# Mutating a minibinder against a Haloferacales acyltransferase

The target was an acyltransferase from Haloferacales.

Target sequence: MGIIGPASILHVEGNFSIGDSYVNSHARILCGDEITIGDDVAIAWNVEILDDDRHEISIGGTTSEQTAPITIEDDVWIGHDVSIHKGVTIHEGSVVASDSVVTSDVPSNTLAAGTPAEVIRENVSWGGSE

Starting minibinder: GRSVNINVDEDNNLYIEAYPDDEEEGIELLKQIFGAKDIEELKRKLEEYAKKYGKVYLKIVKRRRR

A model of the two together, with the target as the first chain:
């Protein structure tokens, strides 16, 4: 299991897995259904990953469509202050710019940014400078 | 329902708290999170994981039935 940084919270009610990856400080990962994080993923500080579409955590009471799985594939870099919404897949080798809100899938080897995040650069190779 | 919280405080102390319906379920959730196939591997992985932190606290709290 990867390192979870200071002042971070991982709350698991569903199926959670994380490979050899790093989660920096002040992260919030709340897994109601399924969150999968691969290997060599770097998650900067103050990132929020929620597979639940309620705006606050802890309120249940409706049908099964309140959650959807989140997958972060290998070799992904997520900038600080990013929010990742339910049902999103962030594909291998991609980069999410700081302060982005990810509501749709991010294709492999792309840079996504914005609120909501959109692809702004293709053919990105994570491992160099951003 | 059942849950696991993993919190790290500002002094790099690790808190692992499981809230299962029974002890077996708590162990299963921890095995999944730490990627262990059995209890012996879970224990080994927790020991290795704990070395990355200051103090480590593990608590399993059986939930009351609803």
């Amino acid at each position: 299991m990867g390192i979870i940084g200071p002042a971070s919270i991982l709350h698991v009610e569903g199926n959670f897995s994380i490979g050899d990856s790093y989660v920096n400080s002040h992260a919030r990962i709340l897994c109601g259904d399924e969150i999968t994080i691969g290997d060599d993923v770097a998650i900067a500080w103050n990132v929020e990953i929620l597979d639940d579409d309620r705006h606050e955590i802890s309120i249940g009471g409706t049908t099964s469509e309140q959650t959807a799985p989140i997958t972060i594939e290998d070799d992904v870099w997520i900038g600080h202050d990013v929010s990742i919404h339910k049902g999103v897949t962030i594909h291998e080798g991609s980069v999410v710019a700081s302060d982005s809100v990810v509501t749709s899938d991010v294709p492999s080897n792309t840079l996504a940014a914005g609120t909501p995040a959109e692809v702004i650069r293709e053919n990105v190779s994570w491992g160099g400078s951003e | 329902g059942r849950s696991v919280n993993i919190n790290v405080d500002e002094d790099n102390n690790l808190y692992i708290e499981a809230y299962p319906d029974d002890e077996e379920e708590g162990i299963e959730l921890l095995k999944q999170i730490f990627g262990a196939k059995d209890i012996e591997e879970l224990k080994r992985k927790l020991e290795e994981y704990a070395k990355k932190y200051g103090k480590v606290y593990l608590k399993i709290v059986k939930r009351r039935r609803r």

Every structure and every effect on binding described here was predicted by computation, and none was measured.

## 1. R2Y and E10L

The first mutant replaced two charged loop residues of the starting binder, which had no reliable placement on the target and thus no assignable contacts. It ranked worse and was set aside. It too lacked a dependable pose, leaving the decline unexplained.

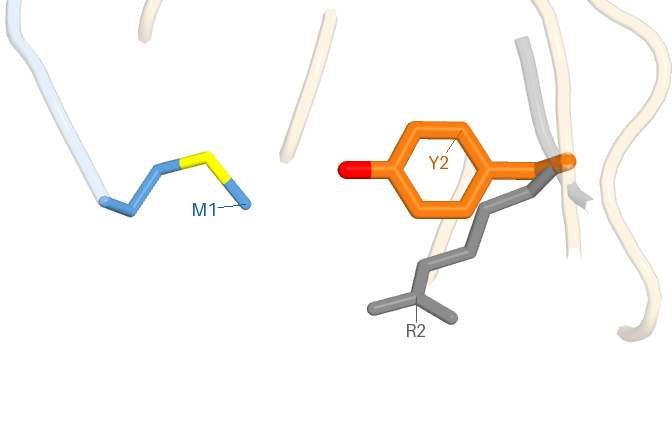
R2Y with target M1, the old binder laid onto the new pose; close-ups show the old side chain gray, the new one orange and target residues blue. These views use one predicted model apiece and draw its polar contacts as dashes; the description keeps to bonds found in a majority of the models.

## 2. V4M

V4, in the binder's first strand and without a known partner, became the longer, more flexible methionine. Predicted affinity fell, and valine stayed. No trustworthy interface emerged to suggest why.

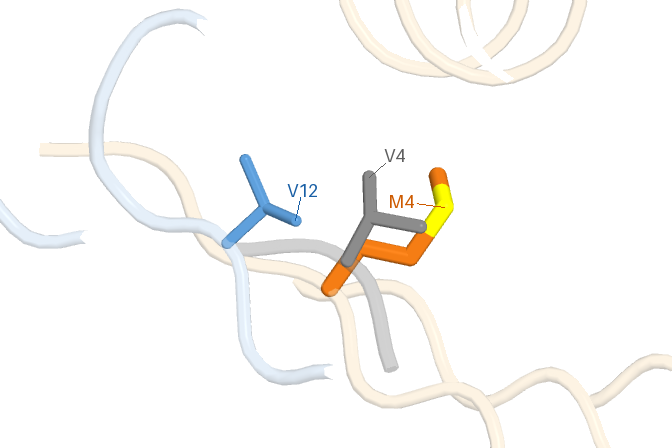
V4M with target V12.

## 3. R2Y and E10G

R2Y returned, now with glycine at loop position 10; neither original residue had defined contacts. The pair ranked below the starting design and was dropped. Placement remained uncertain, and the shared tyrosine could not be blamed, since it was never tried alone.

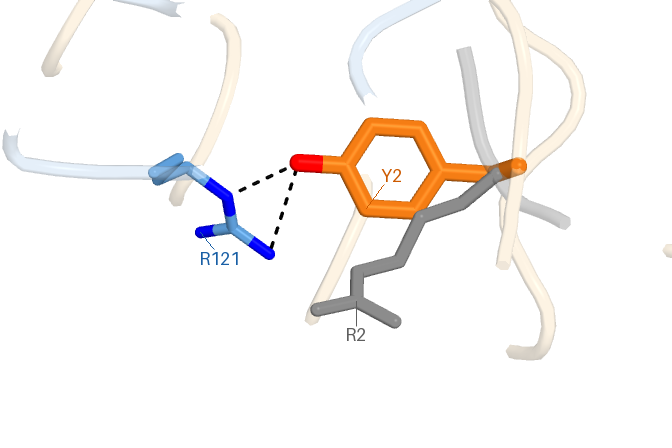
R2Y with target R121, the old binder laid onto the new pose.

## 4. V4F, I6V, V8L and E10R

Three hydrophobic residues of the first strand changed size and a loop charge was reversed, all at positions without established contacts. The combination was predicted to be damaging. It gave no convincing pose, and the starting sequence remained the working design.

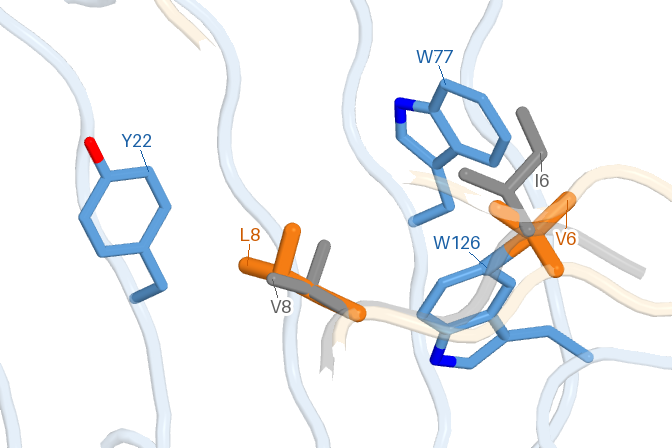
V8L and I6V with target Y22, W77 and W126, the old binder laid onto the new pose.

## 5. N7I

Polar N7, another first-strand residue with no assignable partner, became isoleucine. The mutant ranked far better and became the working design.

A defined complex appeared, with I7 resting against target I9. The neighboring backbone paired with the target as in a β-sheet: binder I6 hydrogen-bonded to target L10, and binder V8 to target A7 and S8. Isoleucine favors strands much more than asparagine does, so it probably both steadied this pairing and supplied a hydrophobic partner for I9.

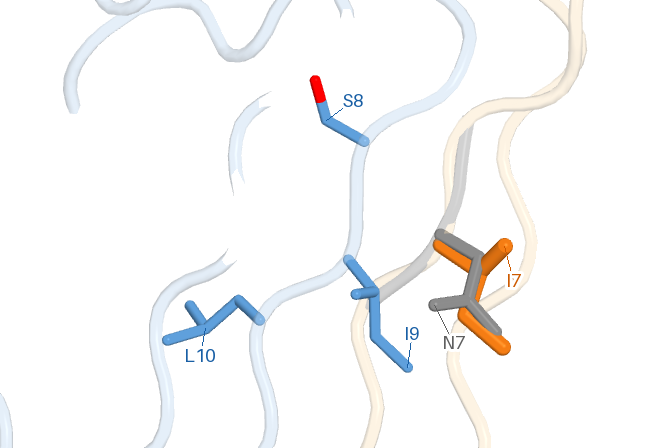
N7I with target S8, I9 and L10.

## 6. I6V, V8L, L29Y and I33A

In the strand, I6 had packed against target M1 and L10, and V8 against target I4, G5 and P6. In the first helix, I33 had met target M1 and V12, while L29 had no lasting contact. Predicted affinity fell steeply, and the mutant was discarded. The defined pose was lost, perhaps because strand and helix packing were disturbed together.

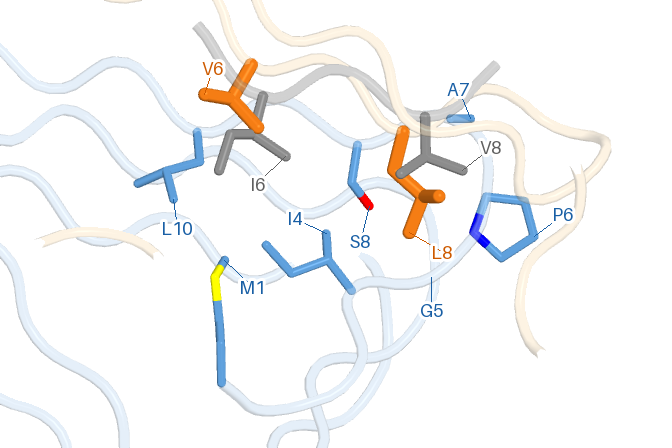
V8L and I6V laid onto the earlier pose, with target M1, I4, G5, P6, A7, S8 and L10.

## 7. R2W and V8I

Binder R2 had only grazed target V12 through N15, whereas V8 provided both packing and backbone hydrogen bonds. This mutant ranked far worse and was not kept. It could no longer be placed reliably. Isoleucine's extra carbon may have fitted poorly, but the bulky tryptophan could equally have been responsible.

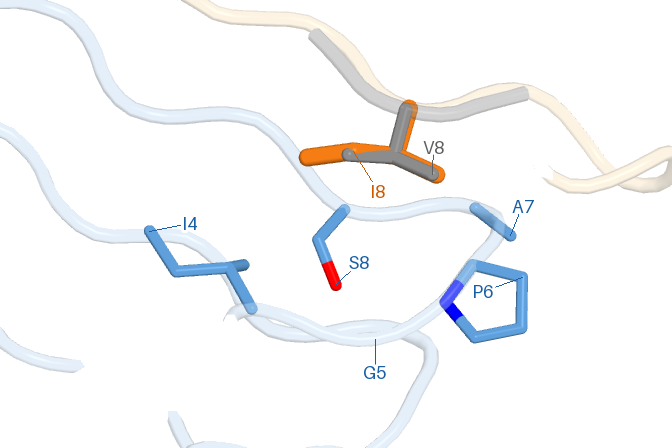
V8I with target I4, G5, P6, A7 and S8.

## 8. L14M, L29M, I33V and K52H

Binder I33 had touched target M1 and V12, and K52, in the second helix, had lain against target I3. Neither leucine engaged the target consistently. The set was predicted to be advantageous, and all four mutations entered the working design.

H52 kept the I3 contact, while V33 retained only V12. Binder V8 also lost target I4, and binder F34 lost target M1. These losses did not explain the gain, which might have come from packing within the binder.

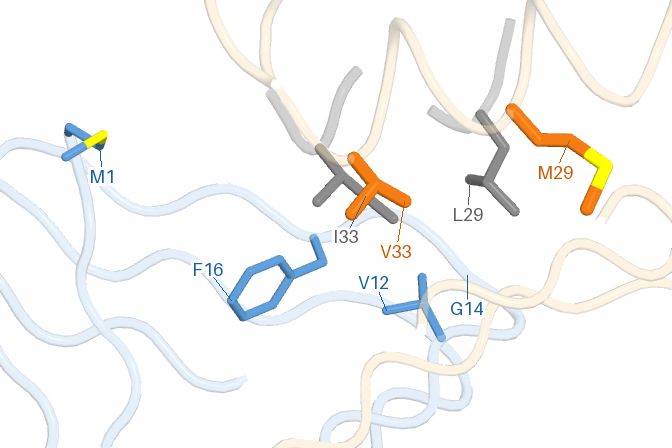
I33V and L29M with target M1, V12, G14 and F16.

## 9. I7E, D9L, E48F and Y49F

Binder I7 had packed against target I9, and D9 had shared a backbone hydrogen bond with target A7. In the second helix, E48 and Y49 both touched target M1, and Y49 also contacted G2 and hydrogen-bonded to its backbone. The mutant ranked far below the working design, which stood.

E7 still met I9, an unpromising partner for a charge, while L9 merely brushed P6 and A7. F48 reached target I3. F49 kept M1 but, lacking a hydroxyl, lost the G2 bond, and binder Q32 lost its bond to the backbone of target F16. The missing hydrogen bonds plausibly contributed.

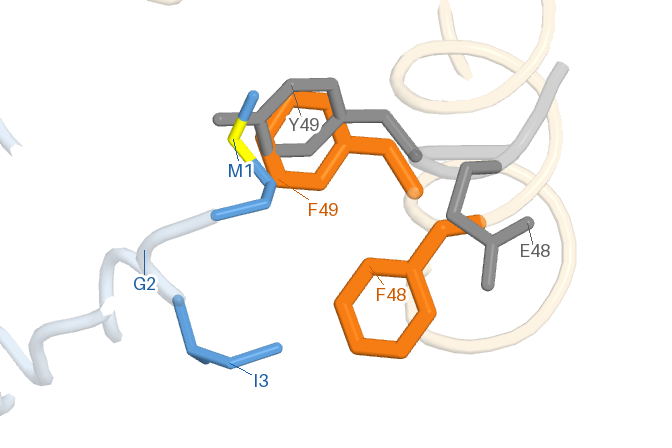
Y49F and E48F with target M1, G2 and I3.

## 10. N5D and L58P

N5, in the pairing strand, had hydrogen-bonded to target H11; L58, in the third strand, had no persistent contact. Predicted affinity rose, and both mutations were carried forward. D5 preserved the H11 bond, and P58 gained no steady partner. A carboxylate may suit histidine better than an amide does, although the proline's share could not be separated.

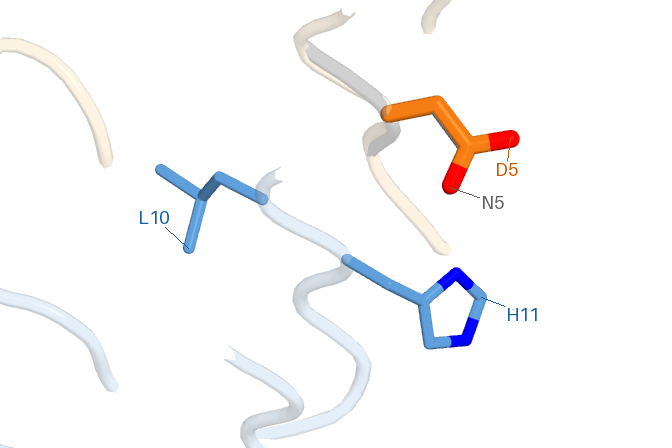
N5D with target L10 and H11.

## 11. V4I, V8I, N12F and Y49A

Binder V4 had paired with the backbone of target V12, V8 had packed against G5 and P6, and N12 had skimmed P6. Y49 had held target M1 and G2. The mutations were predicted to be severely damaging and were rejected.

The strand kept its pairing at both mutated positions, and packing grew: binder I4 met target V12, I8 traded target G5 for I4, and F12 covered G5 and P6. A49, however, lost the tyrosine's contacts, and the Q32 bond to target F16 disappeared. The added hydrophobic contact apparently could not compensate.

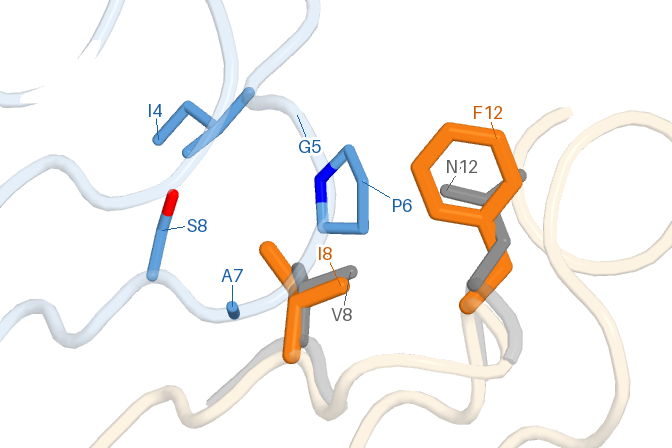
V8I and N12F with target I4, G5, P6, A7 and S8.

## 12. I7W and D9Q

Binder I7 had rested on target I9, and D9 had bonded to the backbone of target A7. The mutant ranked worse and was left behind. W7 still reached I9 and binder V8 regained target I4, but Q9 only grazed P6 and A7. Fraying at this end of the paired strand was a possible cause.

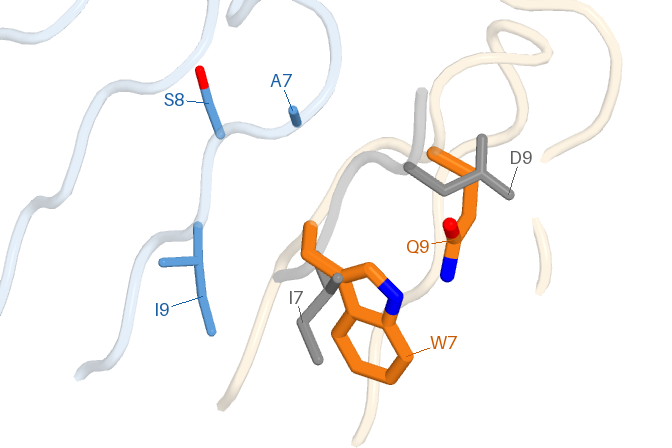
I7W and D9Q with target A7, S8 and I9.

## 13. R2L, E10V, Q32V and Y49D

Loop residues R2 and E10 had made only glancing contacts, whereas Q32 and Y49 had hydrogen-bonded to the target backbone at F16 and G2. Predicted affinity dropped sharply, so the working design was unchanged. No reliable pose survived. Valine's side chain cannot hydrogen-bond, and aspartate lacks tyrosine's reach and ring, so both helices probably lost a point of attachment.

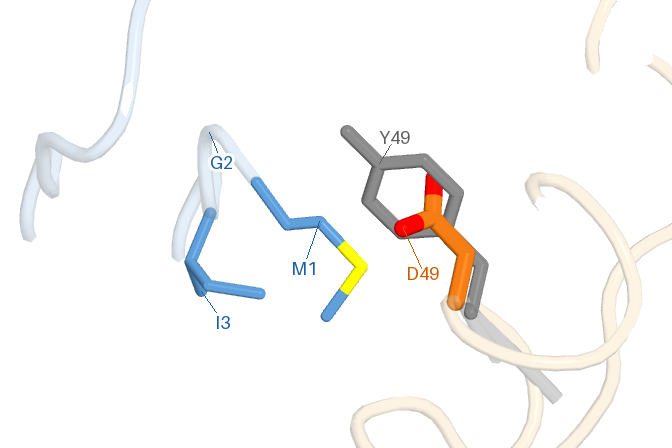
Y49D laid onto the earlier pose, with target M1, G2 and I3.

## 14. I6V, P20A, R44E and V56L

Of these binder residues, only I6 had steadily engaged the target, through packing and backbone pairing with L10. The mutant ranked better and became the working design.

V6 kept both interactions, binder V8 regained target I4, and Q32 added packing against target N15. A small adjustment of the fit seemed likely, but no single mutation could be credited; I6V had also appeared in two lower-ranking mutants.

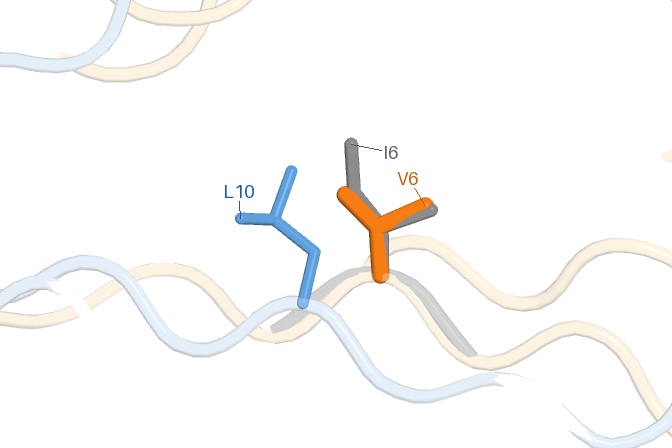
I6V with target L10.

## 15. Y53F

Y53, in the loop after the second helix, had packed against target I4 and hydrogen-bonded to its backbone. Removing its hydroxyl was predicted to be highly damaging, and tyrosine was retained.

F53 still touched I4 but made no hydrogen bond. Binder V8 lost I4, while Y49 gained target I3. Because only the hydroxyl was removed, its bond to the target backbone was probably an important anchor.

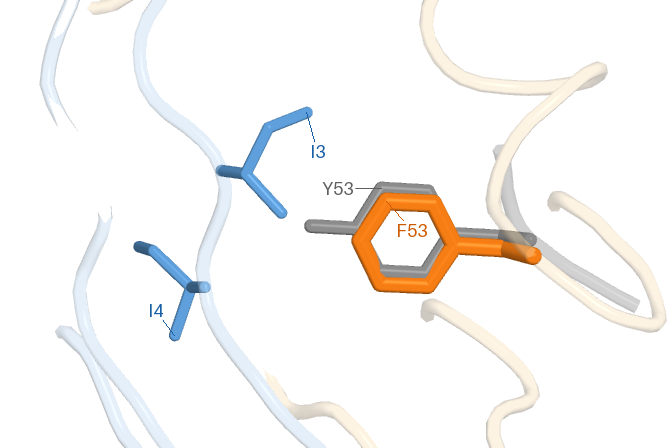
Y53F with target I3 and I4.

## 16. R2M, V6Q, V8Y and Q32S

Binder R2 had brushed target V12 and E13, V6 had paired with L10, V8 had engaged I4 through S8, and Q32 had held N15 and F16. The mutant ranked far worse and was discarded. It had no dependable pose. Polarity beside L10, crowding at position 8 and the shorter reach of S32 could each have contributed.

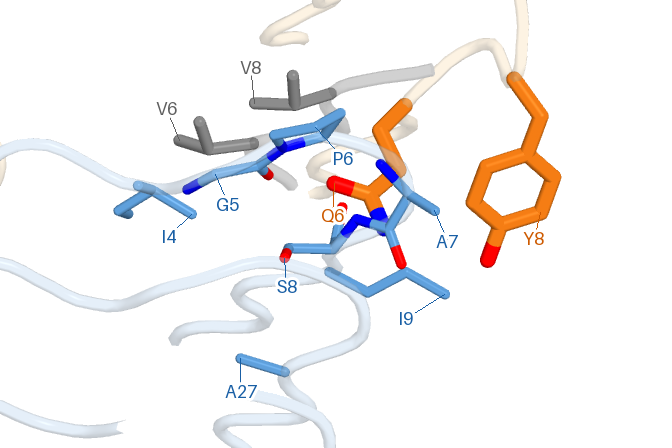
V8Y and V6Q laid onto the earlier pose, with target I4, G5, P6, A7, S8, I9 and A27.

## What the predictions favored

Mutant 14 was the best overall, ranking far above the start with a confidently predicted interface. It carried N5D, I6V, N7I, L14M, P20A, L29M, I33V, R44E, K52H, V56L and L58P.

Final minibinder: GRSVDVIVDEDNNMYIEAYADDEEEGIEMLKQVFGAKDIEELKEKLEEYAKHYGKLYPKIVKRRRR

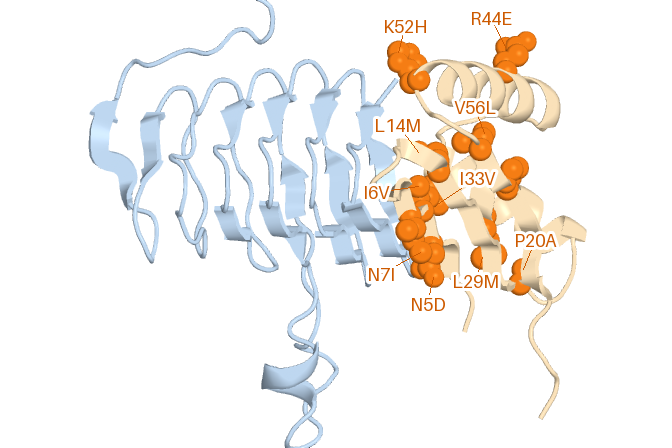
The final complex, with the target pale blue, the binder pale orange and side chains that differ from the start as orange spheres.

The predictions favored a binder strand, positions 4 to 9, paired with the backbone of target A7 to V12. Isoleucine at 7, against target I9, had the clearest support. The best design combined it with compact valines at 4, 6 and 8, aspartate at 5 for target H11, and aspartate at 9.

Around that strand, the favored side chains hydrogen-bonded to the target backbone: Y53 to I4, Y49 to G2 and Q32 to F16, although only Y53 was tested alone. Binder V33 packed against target V12, E48 against M1, and H52 against M1 and I3.

The predictions disfavored removing the Y53 hydroxyl. On the weaker evidence of combined mutations, they also disfavored enlarging V8, placing charge or bulk at 7, and replacing D9, Q32 or Y49. Extra hydrophobic contact did not rescue mutants that lost hydrogen bonds to the target backbone.